# Reshaping an antibody interface on an oxidoreductase

The target was an NAD(P)-dependent oxidoreductase from Pseudomonadota, possibly a single domain of the enzyme.

Target sequence: MVNQLCIAGIVQGLAEGMALAKAADLNIPAVMETIAEAAAGSWQMSNRWKTMAAGEYEFGFAVDWMRKDLGIALREVSRLGGTAPLAALVDQFYADVQHEGGGQWDTSSLLTRLQR

Starting antibody Fv: VH: QVQLTESGPGLVAPSQSLSITCTVSGFSLTQYEVHWVRQPPGKGLEWLVVISIFGSTAYNSALKSRLSISKDNSKSQVFLKMNSLQTDDTAMYYCARLDGDYYWGQGTTLTVSS VL: DIELTQSPATLSVTPGDSVSLSCRASQSVKKSLHWYQQKSHESPRLLIKYATKLASGIPSRFSGSGSGTDFTLSINSVETEDFGMYFCQQSHGLKYTFGGGTKLEIK

Predicted complex (target, then binder):
């Protein structure tokens, strides 16, 4: 559960960063390879930036799974008297992805919300 | 090379429990989910269960009360357990990776007979 | 659970014929429908994923079409190695299901 809370923030941040890089017409491979070795790096960045750049999401850990896991985690946070506002927001962003038919897409498909 | 290999008891008496192991190589259980599918002799394929990369599970509704799945990522093993075996549980049991390129094990035969 | 109904159950053809196999879902699976071939004593072999995408190493005489509830696998000019069982499978949501199969046999 902790892992999924962290991933929600990591992947949303990655998606927003990639959306910026694409909008600014940056050299995506150069930017991502540099950042992956620095403080902003993550397993999700290293293993998803190429497929995100190509718009490929029919693989990996499905949005449907992620929402099931986030639901469990958010209920547990609430039971313990805490809050996870970023994870709650990102769960709703995954709901948007599901509405567009992306329930089977990898969790990196958050980028589709930021692109037309 | 991606490979999945099923290992099970072969013959089990009715009302007993089944335990089958799927050993995977060429990919990580932290990157791909694993499915179990069975096929009774001369019949079609029946999906049983999946375990996600983070350990969440989904089960065939008709069999959920009798099935459990777990895994050990460090050993590259996925474990299927089924309780209260009946003769109609006799089948070929496959584990499979159904994402990216698809891979199936060769299957292991379970016979439930007294 | 989503039920998949394949028709016909058996299809007898002569090599060189072109054929179509049907799969119907009890509710929309969008494009999350996949096709397999299975020959006697073998594991299933993926032919088409996501309704229309030809799997790696599959001959171009195979093609898939459909979306939602109605799906078709087409084989243009059947070859002798194509005889066997064909299954559809859906991956909509977390629980998968298979169709009952279509047997393609020599006439």
């Amino acid at each position: 559960m902790v892992n999924q809370l962290c991933i929600a923030g990591i992947v949303q941040g990655l998606a927003e960063g990639m959306a910026l890089a694409k909008a600014a017409d940056l050299n995506i491979p150069a930017v991502m390879e540099t950042i992956a070795e620095a403080a902003a790096g993550s397993w999700q960045m290293s293993n998803r930036w190429k497929t995100m750049a190509a718009g490929e999401y029919e693989f990996g850990f499905a949005v449907d799974w992620m929402r099931k896991d986030l639901g469990i985690a958010l209920r547990e946070v609430s039971r313990l008297g805490g809050t996870a506002p970023l994870a709650a927001l990102v769960d709703q962003f995954y709901a948007d992805v599901q509405h567009e038919g992306g329930g089977q897409w990898d969790t990196s498909s958050l980028l589709t919300r930021l692109q037309r | 090379q991606v490979q999945l290999t099923e290992s099970g008891p072969g013959l089990v008496a009715p009302s007993q429990s089944l335990s089958i192991t799927c050993t995977v190589s060429g990919f990580s259980l932290t990157q791909y989910e694993v499915h179990w599918v069975r096929q009774p002799p001369g019949k079609g394929l029946e999906w049983l269960v999946v375990i996600s990369i983070f350990g969440s599970t989904a089960y065939n509704s008709a069999l959920k009360s009798r099935l459990s799945i777990s895994k050990d990522n460090s050993k590259s093993q996925v474990f299927l357990k089924m309780n209260s075996l009946q003769t109609d549980d006799t089948a070929m049991y496959y584990c499979a990776r159904l994402d990216g390129d698809y891979y199936w094990g060769q299957g292991t035969t379970l016979t439930v007979s007294s | 659970d989503i039920e998949l109904t394949q028709s016909p159950a058996t299809l007898s053809v002569t090599p060189g014929d072109s054929v179509s196999l049907s799969c119907r879902a009890s509710q929309s699976v969008k494009k999350s429908l996949h096709w397999y071939q299975q020959k006697s004593h073998e594991s299933p072999r993926l032919l088409i994923k996501y309704a229309t995408k030809l799997a790696s190493g599959i001959p171009s005489r195979f093609s898939g079409s459909g979306s939602g509830t109605d799906f078709t696998l087409s084989i243009n000019s059947v070859e002798t190695e194509d005889f066997g069982m064909y299954f559809c499978q859906q991956s909509h949501g977390l629980k998968y299901t298979f169709g009952g199969g279509t047997k393609l046999e020599i006439k």

The site combined helical residues, including Asp64, Trp65 and Lys68, with loop residues Glu58 to Phe61 and Gln104. Antibody residues are labelled heavy or light, all others belong to the target, and numbering is sequential along each chain. Every structure and binding change here was computed, not measured.

## Heavy CDR-H2 beside Trp65

In round 1, heavy Ser52→Arg was predicted to bind far more weakly than the starting design. The small serine had rested against Trp65, and the variant could not be placed reliably on the target. A long, charged side chain probably did not fit beside the indole ring.

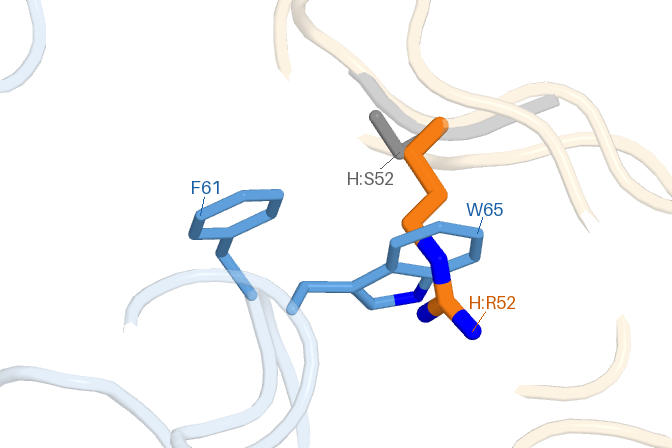
Heavy Ser52→Arg, overlaid on the earlier pose near Phe61 and Trp65, with the old side chain gray, the new one orange and target residues blue. Only one of the repeated predictions is pictured each time, with dashes for its possible hydrogen bonds; the text goes by what most predictions agree on, which may be fewer bonds.

Round 2 tried heavy Thr57→Val, which, per the model, probably did not alter affinity. Both residues hydrogen-bonded to Lys68 through their backbone, so the threonine hydroxyl appeared dispensable. Threonine stayed.

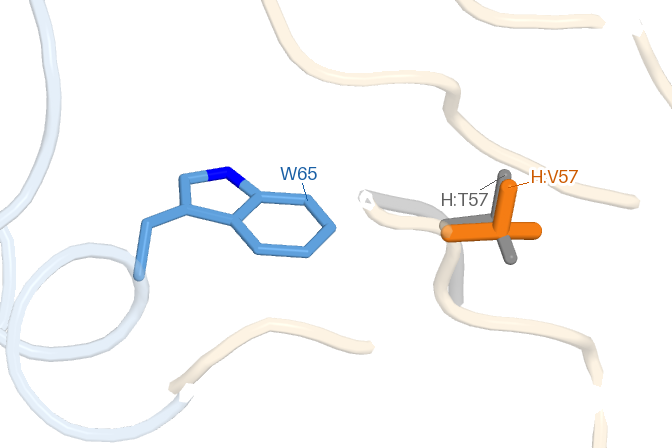
Heavy Thr57→Val, shown with Trp65.

## Light CDR-L3 against the helix

Light Leu94→Phe, in round 3, shifted predicted binding unfavorably. Leucine had lain against Asp64 and Trp65. Phenylalanine was also hydrophobic, but it yielded no dependable pose to explain the decline.

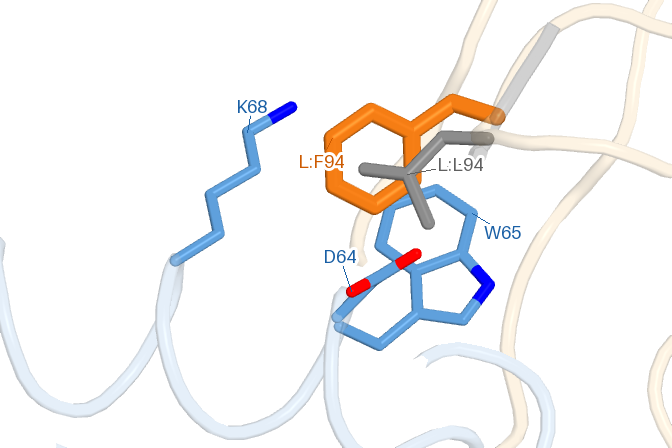
Light Leu94→Phe, shown with Asp64, Trp65 and Lys68.

Round 4 introduced light Leu94→Glu, and the modelled grip loosened sharply. The binding geometry was again uncertain, but a carboxylate here would plausibly be repelled by Asp64 and cover Trp65 poorly.

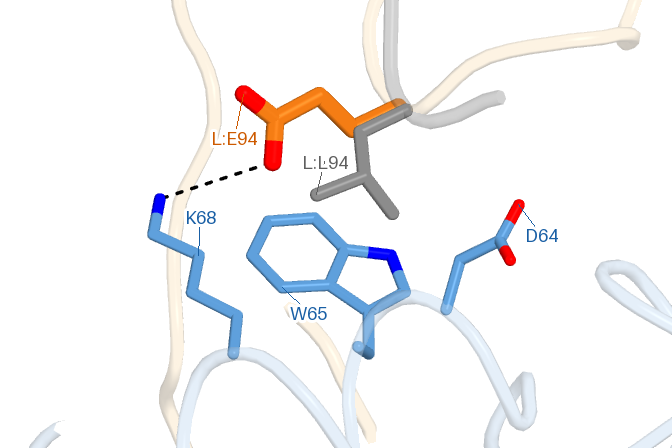
Light Leu94→Glu, shown with Asp64, Trp65 and Lys68.

Round 5 combined heavy Gln31→Ser, heavy Glu33→Pro and light Leu94→Ile, bringing a steep decline in predicted affinity. Heavy Gln31 had made no stable contact, whereas heavy Glu33 had hydrogen-bonded to Trp65, which proline's side chain cannot do. With three changes and no reliable pose, the cause remained open.

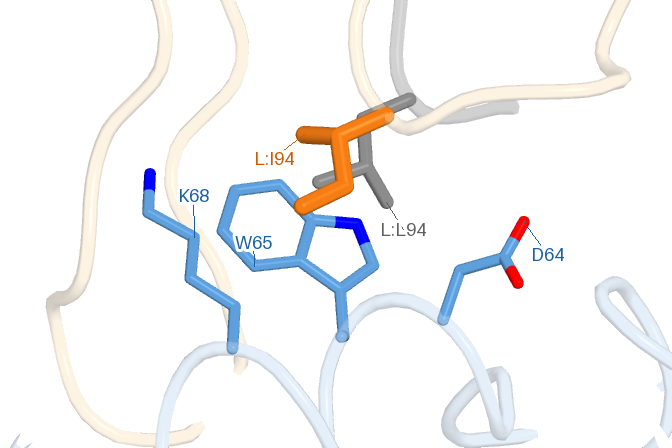
Light Leu94→Ile, shown with Asp64, Trp65 and Lys68.

In round 6, light Leu94→Tyr was predicted to bind more strongly, and the variant became the working design. Tyrosine kept the contacts with Asp64 and Trp65 and also reached Lys68. Since phenylalanine had fared worse than leucine, the hydroxyl probably mattered, perhaps by suiting the ring's tip to charged surroundings.

The pose also shifted. Heavy Gln31 gained a backbone hydrogen bond with Gly60, heavy Tyr32 met Phe59, and heavy Ile53 met Gly60. Heavy Phe54 left Gln4, and the hydrogen bonds from heavy Ser56 to Asp69 and heavy Thr57 to Lys68 disappeared.

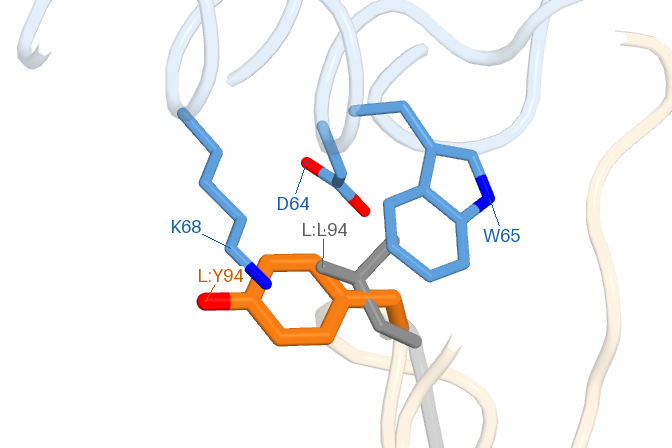
Light Leu94→Tyr, shown with Asp64, Trp65 and Lys68.

## Around the Glu58–Phe61 loop

Round 7 made heavy Phe54→Ile, heavy Ser56→Val and light Tyr50→His, which the model expected to lower affinity greatly. The original residues had, respectively, leaned on Phe61, touched Trp65 and hydrogen-bonded to Gln104. Lost aromatic packing or crowding near Trp65 could have contributed, but no trustworthy pose emerged and no substitution was tested alone.

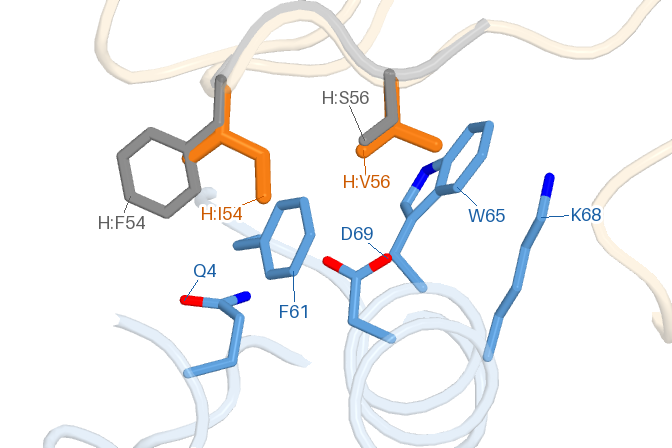
Heavy Ser56→Val and Phe54→Ile, overlaid on the earlier pose near Phe61, Trp65, Lys68 and Asp69.

Heavy Asp99→Gln, in round 8, shifted predicted binding favorably and was carried forward. This CDR-H3 aspartate had touched Glu58 and Gln104 and hydrogen-bonded to the Phe59 backbone, with its negative charge close to that of Glu58. Neutral glutamine probably relieved the repulsion while still offering a polar group: it lay against Phe59 and bonded to the Gly60 backbone.

Heavy Phe54 also reached Trp43. Gln104 traded its hydrogen bonds with heavy Leu98, light Tyr50 and the light Ser91 side chain for bonds to the backbones of light Ser91 and light Gly93.

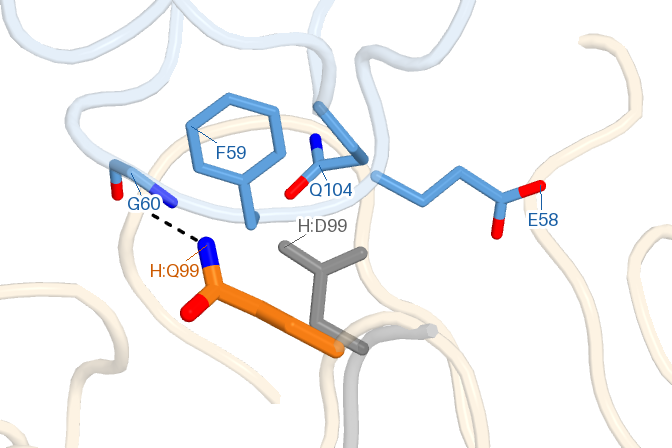
Heavy Asp99→Gln, shown with Glu58, Phe59, Gly60 and Gln104.

Round 9 introduced heavy Ile53→Gly, and the computed hold on the target weakened greatly. Isoleucine had covered Gly60 and Phe61, while glycine kept no lasting contact. This single change suggested that hydrophobic bulk over the loop was important.

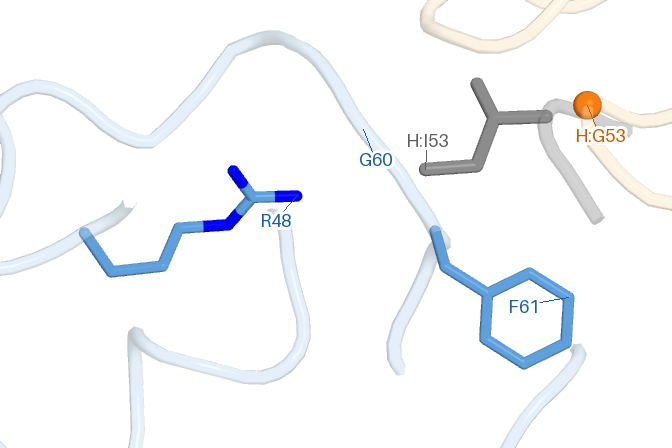
Heavy Ile53→Gly, shown with Arg48, Gly60 and Phe61.

## Heavy CDR-H1 and its partners

Round 10, heavy Glu33→Gln, brought no real departure in predicted affinity. The hydrogen bond to Trp65 gave way to glancing contacts with Gly60 and Trp65, suggesting that the bond added little net benefit. Glutamate was retained.

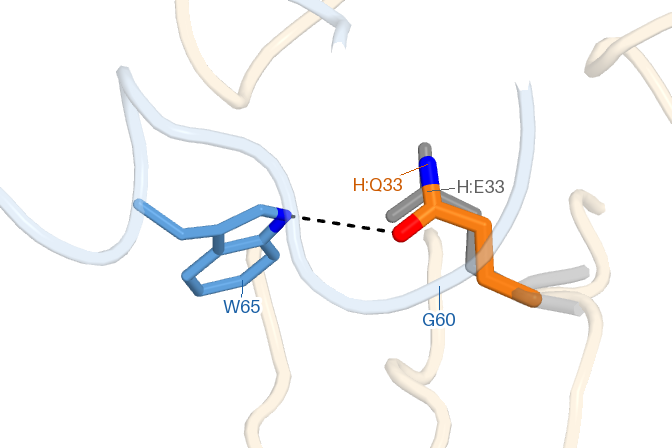
Heavy Glu33→Gln, shown with Gly60 and Trp65.

In round 11, modelled binding for heavy Gln31→Ile seemed level with the working design, which stayed unchanged. Isoleucine gave up a hydrogen bond to Arg48, settled against Phe59 and preserved the backbone bond with Gly60. The new packing may have offset the lost polar contact.

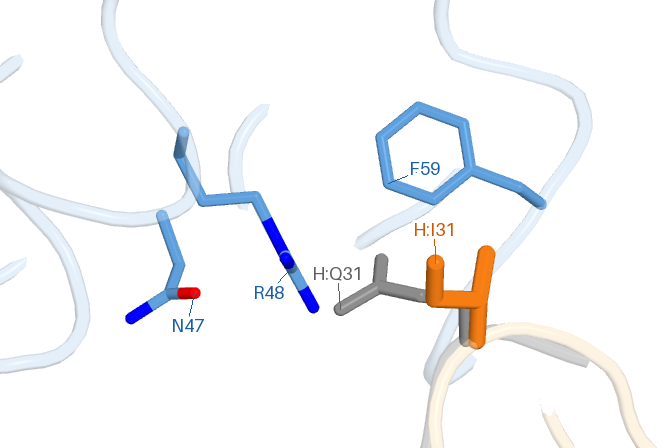
Heavy Gln31→Ile, shown with Asn47, Arg48 and Phe59.

Round 12 brought together heavy Gln31→Arg, heavy Ala58→Tyr and light Tyr94→Arg, which, per the model, probably lowered affinity. Heavy Arg31 kept the backbone bond with Gly60 but put a positive charge beside Arg48. Heavy Tyr58 lost alanine's contact with Trp65. Light Arg94 stayed on Trp65 and exchanged the Lys68 contact for a salt bridge with Asp69.

Elsewhere, heavy Glu33 and heavy Ser56 lost Trp65, and light Gly93 lost its bond to Asp64, although heavy Phe54 gained Ile7 and light Tyr50 gained Gln104. Repulsion and poorer coverage of Trp65 may together have outweighed the gains.

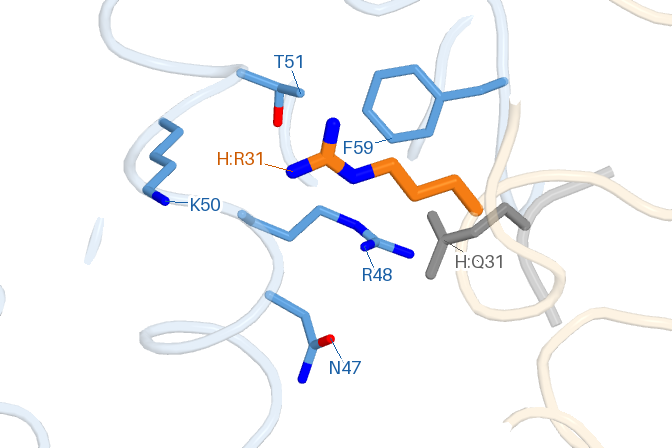
Heavy Gln31→Arg, shown with Asn47, Arg48, Lys50 and Phe59.

In round 13, heavy Gln31→Glu, light Ser91→Asn and light Tyr96→Phe together moved predicted binding in a favorable direction, and all three entered the working design. Heavy Glu31 kept the backbone bond with Gly60 but lost the hydrogen bond to Arg48. Its charge might have complemented that arginine, though no salt bridge appeared.

Light Asn91 touched Gln104 and bonded to it through the backbone, as serine had. Light Phe96 packed against Gln104 where tyrosine had hydrogen-bonded. These contacts did not clearly explain the gain, and no single substitution could be credited.

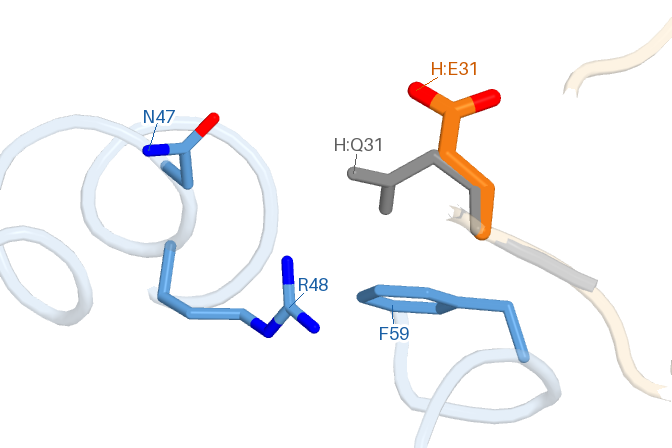
Heavy Gln31→Glu, shown with Asn47, Arg48 and Phe59.

## Near Gly101 and across both chains

Round 14 made light Ser32→Asn in CDR-L1, and the modelled grip stayed about the same. Serine had no consistent partner and asparagine only grazed Gly101, as might be expected at the interface's rim. Serine remained.

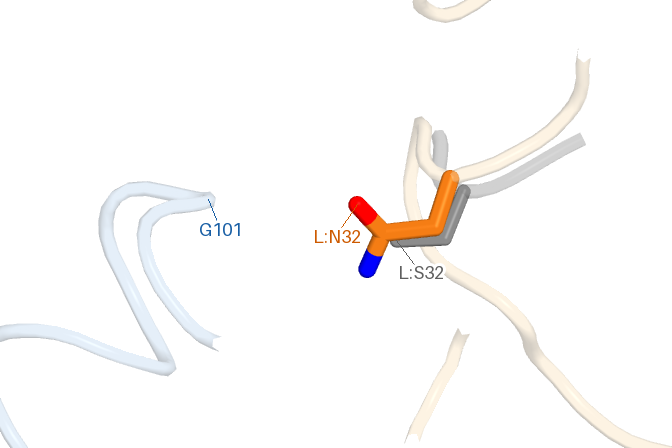
Light Ser32→Asn, shown with Gly101.

Round 15 combined heavy Tyr32→Pro, heavy Thr57→Ile and light Phe96→His, with a large fall in predicted affinity. Heavy Tyr32 had rested on Phe59 and light Phe96 on Gln104, while heavy Thr57 had only brushed Trp65 and Lys68. Proline might have distorted CDR-H1 as well as removing a ring, but the variant's pose was too uncertain to tell, and the substitutions were not separated.

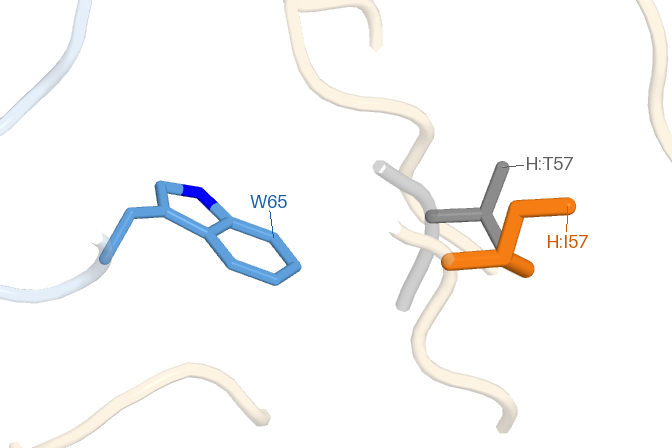
Heavy Thr57→Ile, shown with Trp65.

## The assembled interface

The best design came from round 13 and carried heavy Gln31→Glu and Asp99→Gln with light Ser91→Asn, Leu94→Tyr and Tyr96→Phe. It was predicted to bind far better than the starting antibody, with a confidently modelled interface.

Final sequence: VH: QVQLTESGPGLVAPSQSLSITCTVSGFSLTEYEVHWVRQPPGKGLEWLVVISIFGSTAYNSALKSRLSISKDNSKSQVFLKMNSLQTDDTAMYYCARLQGDYYWGQGTTLTVSS VL: DIELTQSPATLSVTPGDSVSLSCRASQSVKKSLHWYQQKSHESPRLLIKYATKLASGIPSRFSGSGSGTDFTLSINSVETEDFGMYFCQQNHGYKFTFGGGTKLEIK

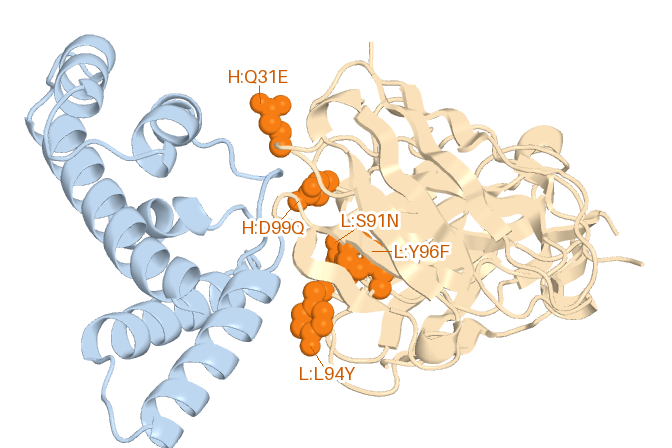
The final complex, with the target pale blue, the antibody pale orange and side chains that differ from the start as orange spheres.

The predictions favored close coverage of Trp65, with a small residue at heavy 52 and tyrosine at light 94, where it also reached Lys68. Small heavy Ser56 and Ala58 lined the same ring, though neither was tested alone. Along the target's loop, the model preferred hydrophobic bulk at heavy 53 and neutral, polar glutamine at heavy 99.

Aromatic residues at heavy 32, heavy 54 and light 96 met Phe59, Phe61 and Gln104, respectively, although their individual worth was unresolved. Backbone hydrogen bonds with Glu58, Gly60, Asp64 and Gln104, and a salt bridge from light Lys49 to Glu58, rounded out the interface. Heavy 31, 33 and 57 and light 32 each tolerated some change.

The predictions argued against arginine at heavy 52, glycine at heavy 53, aspartate at heavy 99, and glutamate or phenylalanine at light 94. Positive charge beside Arg48 and proline in CDR-H1 also looked unfavorable, but only on the evidence of combined substitutions.